Q: What surface does the binder cover on the anti-sigma factor antagonist from Baekduia soli? The binder is an 81-residue helical miniprotein.

Target: MPPVSRPPASEPFRIDARPRAGGATVLAVAGEVDLVSAPELAAAIAAAGGGPVVVDLSEVVFMDSSGLNVILQATRSARAEGWSFAVAPQLSEPVARLFELTAMDGYLPFDGRA

Starting binder: SDDDEIEEIREEFKELQEELLDLLERARNSPNPSRRARRALRIVRRALRQMVRDGDSFSDRDIIDFYRDQIRELRRILRND

Backbone model:
Amino acid sequence: MPPVSRPPASEPFRIDARPRAGGATVLAVAGEVDLVSAPELAAAIAAAGGGPVVVDLSEVVFMDSSGLNVILQATRSARAEGWSFAVAPQLSEPVARLFELTAMDGYLPFDGRA
Amino acid sequence: SDDDEIEEIREEFKELQEELLDLLERARNSPNPSRRARRALRIVRRALRQMVRDGDSFSDRDIIDFYRDQIRELRRILRND
């Protein structure tokens, strides 16, 4: 099957959906979350929606405002629609730096926090 | 061509964002960090909230122009200190 949009690279973007005890879906994200890949993350969150969703960003090597927008919109949608959305607390260094410098770590719901 | 432009924009986003975060970090670590850090964070937070509110109205060029404007403003803040 020929590649349609993005051929694989040494750090390709991917999302692995994994069940977790308690009925949650963990979306393990790797690679770069940018304007090209962010819609794929949004689609994965929507496909898992209706139950608890946790996004694991520990293998993300880069994230821009497009990726932040997906996370923020998921936070707002979960609250408005009454489902659970959270970010796993173990963050990759680039994501942790981004969240700290933009003060998103005080805004976003982290899994295992009240 | 479109793939080439998208790839070029992706690389430009990465470079601009890294430069923005480096400048923001330096502003936070300045000799009077609470004032400079708060101003820089206010600018970035306001811009991010605008993008979230208007997310479906931003093109790739709007995003690039946004980051370039923030870097220009942050450099002006740092230079005046």

A: It covers the target's loops around E32–V36 and F62–D64, the helix running from S65 to R76, and the stretch from R97 to Y107. The binder's first helix pairs charges with target E32, D34, R97 and E100 and lies against L98 and L101. Its second helix meets target L68, L72 and T102, and its third reaches L35 and S65. All structures and binding effects here are computed predictions, not measurements.

Q: Each round mutates the incumbent, the best binder so far. Does F13L/I63V raise, lower or preserve predicted binding?

A: It raises it greatly, and both mutations are kept. In the first helix, F13 rests on target L35, which L13 only grazes. In the third, I63 brushes target S65 and S66, and V63 only S65. Binder V52 gains contacts with target S65, L68 and N69, while binder Y67 loses its hydrogen bonds to S65. Smaller side chains may let the helices settle differently, but neither mutation can be credited alone.

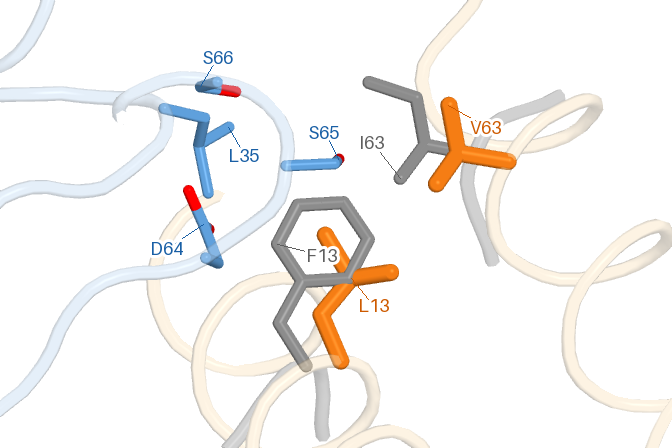
F13L/I63V near target L35, D64, S65 and S66, with old side chains gray, new ones orange and target residues blue. In every panel, a dashed line is a polar contact in that particular model; the description keeps to bonds found in a majority of the models.

Q: Might the L21F variant be expected to bind more poorly?

A: Yes, much more poorly. Like leucine, the ring lies against target L98 and L101, and its backbone adds a hydrogen bond to R97. However, binder E18 loses its salt bridge to R97, and binder V52 no longer packs against target S65 and N69. In this setting, the extra bulk may disturb other contacts.

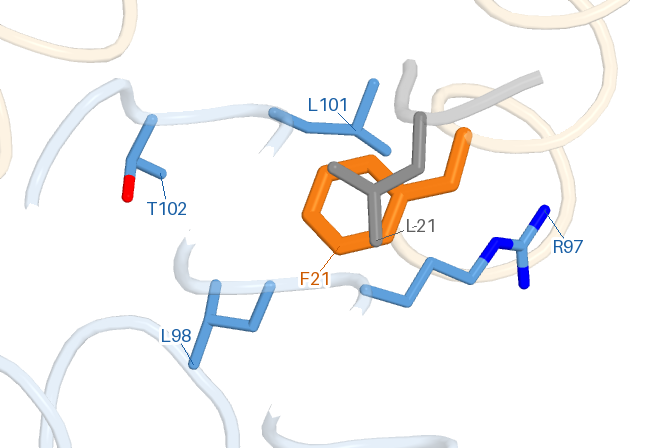
L21F beside target R97, L98 and L101.

Q: True or false: the predictions favor R10V over the incumbent.

A: False; it is disfavored. R10, in the first helix, forms salt bridges with target E32 and D34. Valine still touches D34 and L35 but has no charge to offer this acidic loop, which probably explains the loss.

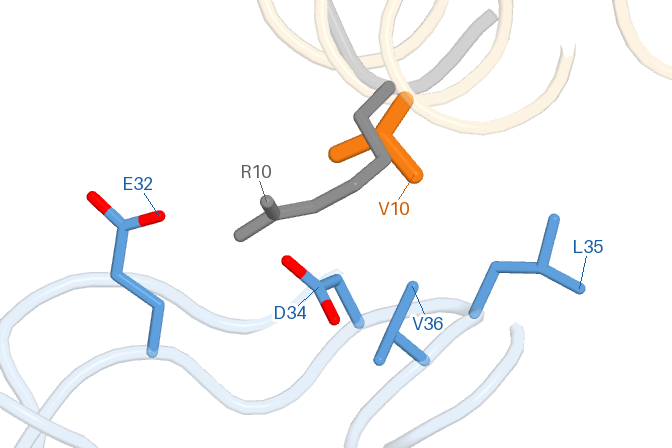
R10V beside target E32, D34, L35 and V36.

Q: Is R45Q predicted to be better, worse or the same?

A: Better, so it is carried forward. This second-helix position keeps its hydrogen bond to the backbone of target L101, and glutamine also packs against T102. Binder L24 and R49 pick up contacts with target L101 and Y107, respectively. The shorter, neutral side chain seems to allow a closer fit.

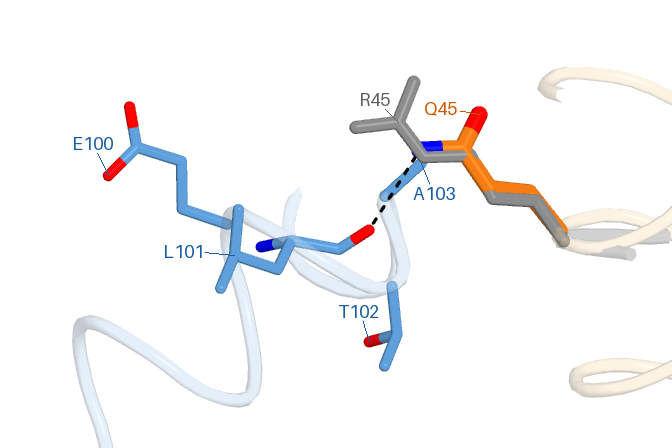
R45Q beside target L101 and T102.

Q: Statement: Q45N would impair predicted recognition of the target. True?

A: True, severely. No reliable binding arrangement emerges. Asparagine has the same amide but one carbon fewer, so it may fall short of target L101 and T102.

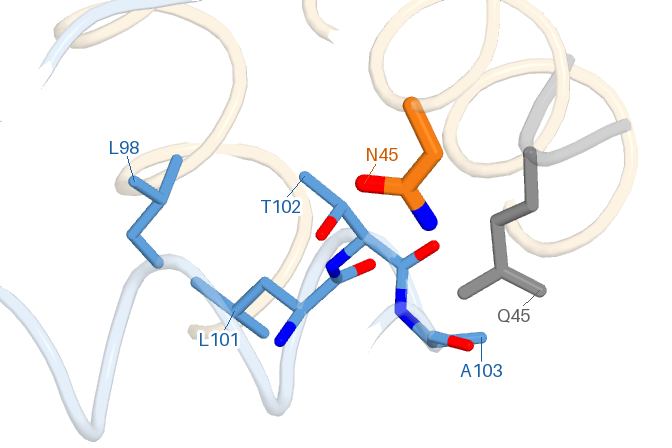
Q45N overlaid on the incumbent's pose, near target L101 and T102.

Q: How does L24Y/V52Q fare in the predictions?

A: Far worse, with no trustworthy placement on the target. In the incumbent, L24 touches target L101, and V52 nestles among S65, L68, N69, L72 and M104. A bulky tyrosine or a polar glutamine could each upset such largely hydrophobic packing.

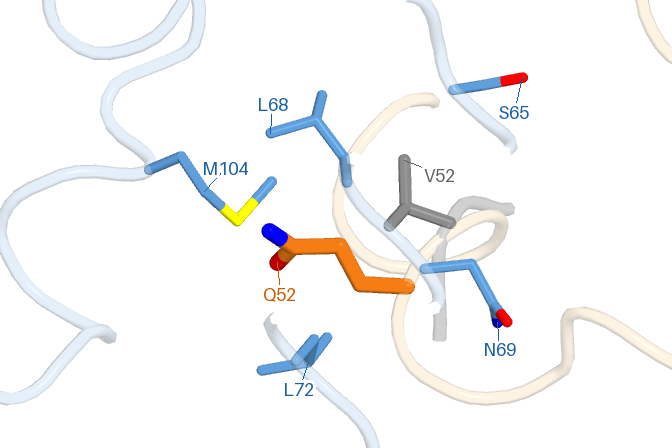
V52Q overlaid on the incumbent's pose, near target L68, L72 and M104.

Q: Does L13V raise, lower or preserve modelled binding?

A: It lowers it. Leucine only skims target L35, whereas valine touches D64, and binder D60 now meets L35. These contacts don't explain the decline, though valine's weaker preference for helices may contribute.

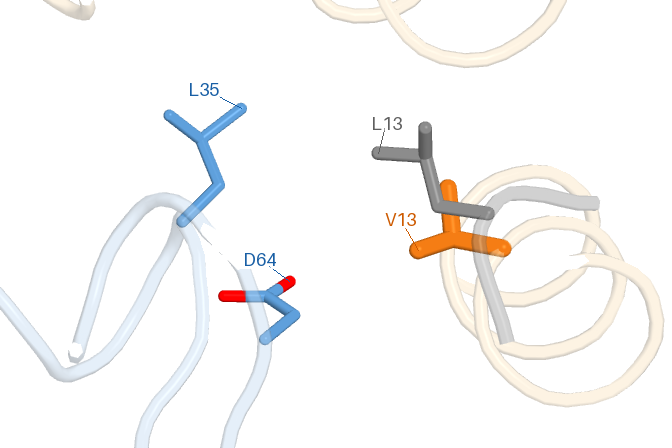
L13V beside target L35 and D64.

Q: Is R10Y/E25V expected to bind more poorly?

A: Yes, far more poorly, and in a different orientation. The salt bridges from R10 to target E32 and D34 disappear, as does the one from E25 to target R97. Y10 ends up grazing target R76, and V25 lies on D64 and S65. The lost charge pairs plausibly help hold the first helix in register.

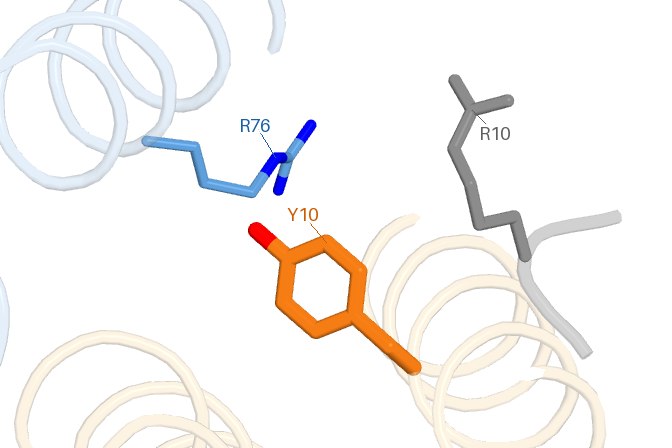
R10Y near target R76, with the old binder overlaid on the new pose.

Q: True or false: L21F/R28I would improve computed binding.

A: False; it would weaken it greatly. F21 keeps leucine's contacts with target L98 and L101, but I28 cannot replace arginine's salt bridge to target E100 and hardly reaches L101. Binder Q45 also loses its hydrogen bond to L101. Either mutation could be responsible.

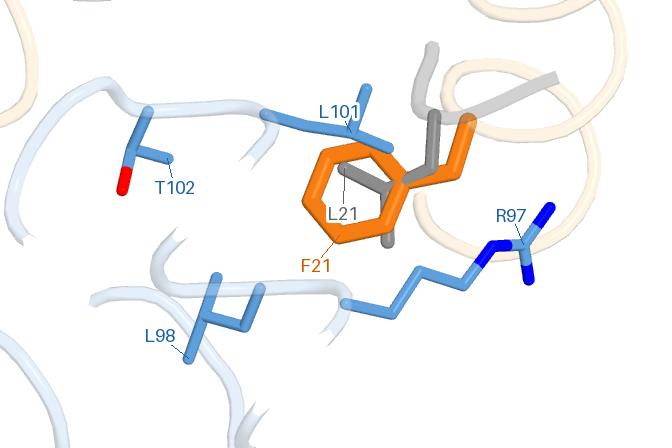
L21F beside target R97, L98, L101 and T102.

Q: Is R49A modelled as better, worse or the same?

A: Much worse. From the second helix, R49 lies along target M104 and Y107 and hydrogen-bonds to Y107. Alanine only brushes T102 and M104, and binder V52 loses touch with S65 and M104. The position appears to need a long side chain.

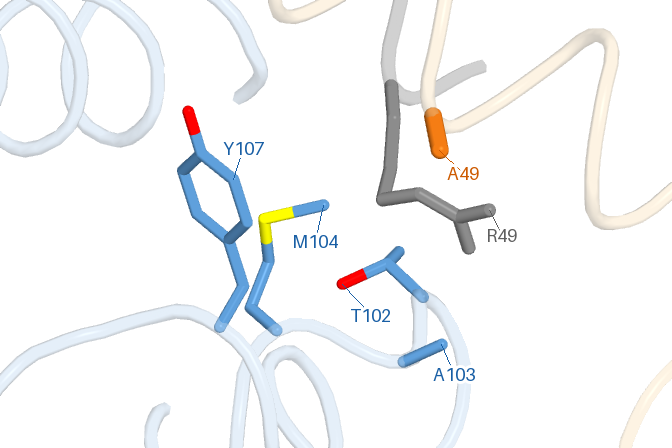
R49A beside target T102, M104 and Y107.

Q: Statement: L21D/D56Q is expected to impair recognition. True?

A: True, and by a wide margin; the binder cannot be placed with confidence. In the incumbent, D56 merely grazes target N69, while L21 covers L98 and L101. Putting a charge against those leucines is the likelier problem, though the effects aren't separated.

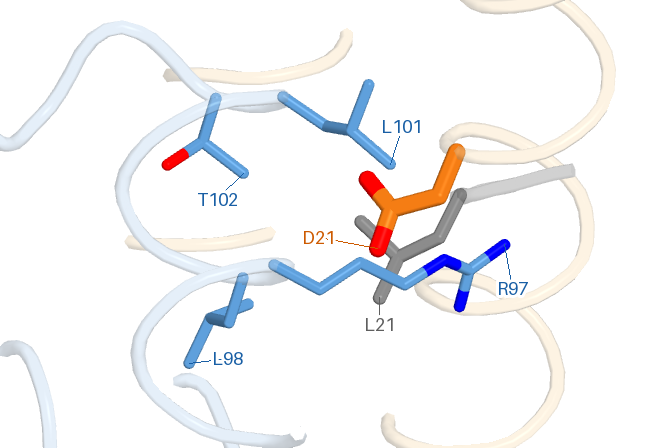
L21D overlaid on the incumbent's pose, near target L98 and L101.

Q: How is R53M/Y67S predicted to fare?

A: Far worse, again without a dependable model of the complex. In the incumbent, the backbone of R53 hydrogen-bonds to target Q73, and Y67 scarcely touches target S65. Those light contacts leave the result unexplained, although losing a large aromatic side chain might loosen the binder's own fold.

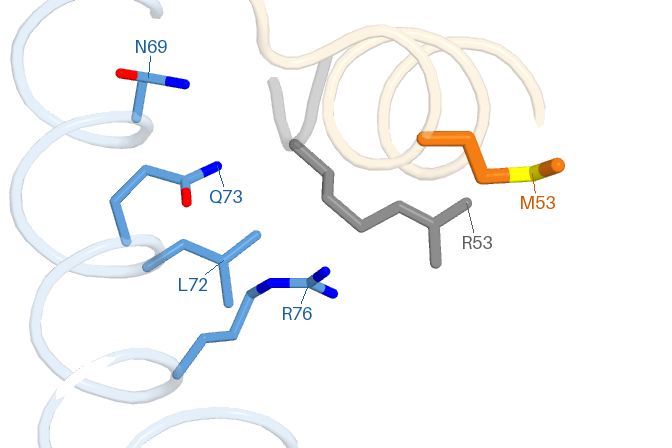
R53M overlaid on the incumbent's pose, near target Q73 and R76.

Q: Does R10Q raise, lower or preserve predicted binding?

A: It lowers it sharply. Glutamine hydrogen-bonds to target D34 and touches V36, but both salt bridges are gone. As with valine, the missing positive charge is the probable cause, though the contacts don't show why this loss is larger.

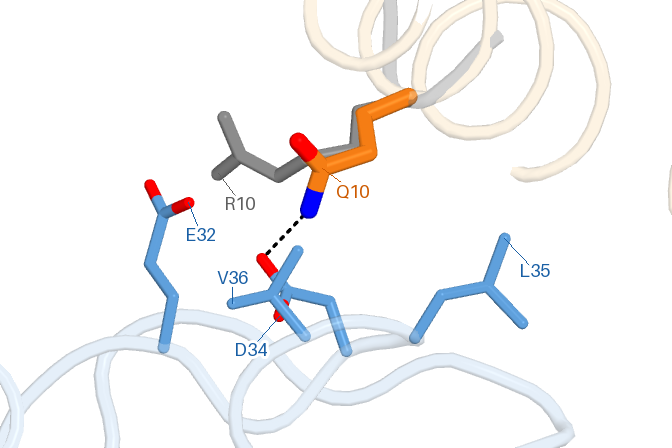
R10Q beside target E32, D34 and V36.

Q: Might L21F/R53L be expected to bind more poorly?

A: No; it should bind better, and it becomes the incumbent. F21 packs against target R97 as well as L98 and L101. L53 settles onto target M104 and Y107, and its backbone hydrogen bond moves from Q73 to R76. Binder R49 lets go of Y107 and bonds to the backbone of target A103, while binder D56 bonds to Q73.

Since L21F loses in its earlier rounds, the new hydrophobic contact at 53 is an attractive explanation. R53L is never tried alone, however, so the gain belongs to the pair.

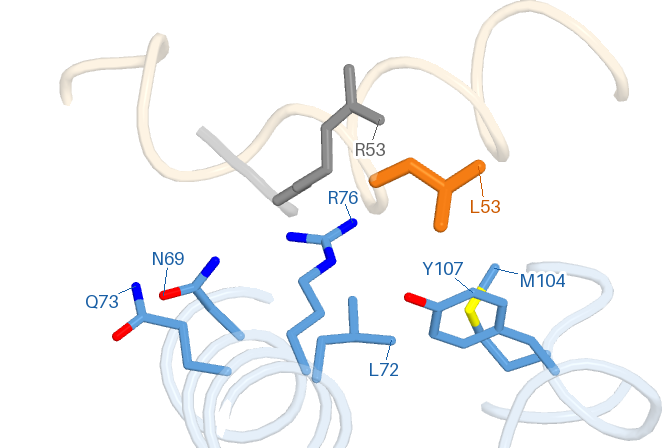
R53L beside target Q73, R76, M104 and Y107.

Q: True or false: the predictions favor E18L/R75K.

A: False; they disfavor it. In the first helix, E18 trades its salt bridge with target R97 for a leucine contact with F62. Position 75, in the third helix, has no lasting contact with the target as either residue, so the lost charge pair is the more likely cause.

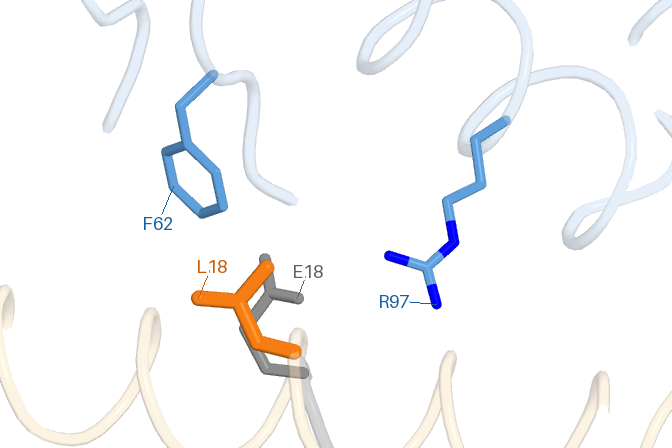
E18L beside target F62 and R97.

Q: Is M51A/L53K predicted to be better, worse or the same?

A: Far worse. K53 touches target L72 and M104 but gives up leucine's contact with Y107 and the backbone bond to R76. Binder R49 also loses its bond to target A103. Lysine may suit this hydrophobic patch poorly. Neither M51 nor A51 consistently touches the target, but the smaller residue could weaken the binder's internal packing.

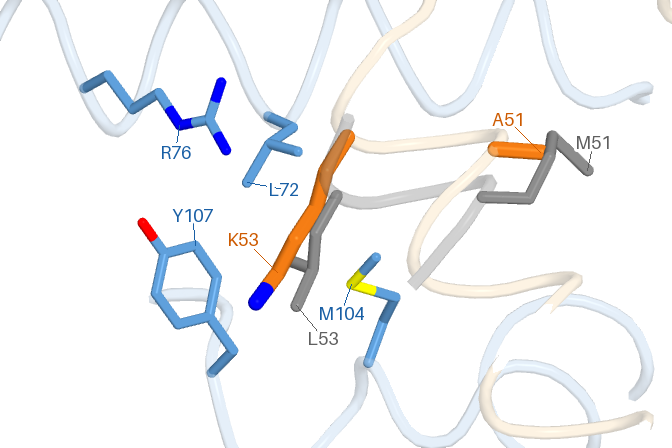
M51A/L53K near target L72, R76, M104 and Y107.

Q: Which design is best overall?

A: The one carrying F13L/L21F/R45Q/R53L/I63V. It is predicted to bind far better than the starting design, with a confidently modelled interface.

Final binder: SDDDEIEEIREELKELQEELFDLLERARNSPNPSRRARRALRIVQRALRQMVLDGDSFSDRDVIDFYRDQIRELRRILRND

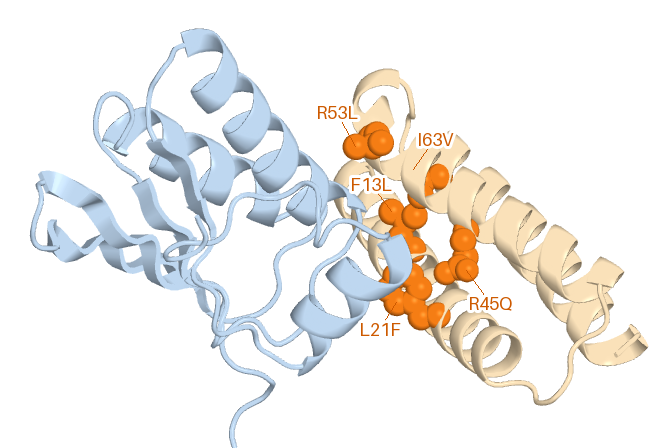
The final complex, with the target pale blue, the binder pale orange and side chains that differ from the start as orange spheres.

Q: What does this target want from a binder?

A: The predictions favor hydrophobic packing flanked by matched charges. On the binder's first helix, R10 and K14 meet the target's acidic E32–D34 loop, E18, D22 and E25 surround target R97, and R28 pairs with target E100. Hydrophobic residues at binder 21 and 24 cover the target's L98–L101 patch, though phenylalanine at 21 comes out ahead only alongside L53.

On the second helix, the predictions favor glutamine at 45, a long arginine at 49, and compact hydrophobic V52 and L53 against the target's L68, T102, M104 and Y107. Binder L13 and V63 are favored as a pair.

They disfavor removing the charge at binder 10 and shortening 45 to asparagine, 49 to alanine or 13 to valine. With less certainty, because these changes come in pairs, they also disfavor removing the charges at 18, 25 or 28 and placing polar or charged side chains at 21, 52 or 53.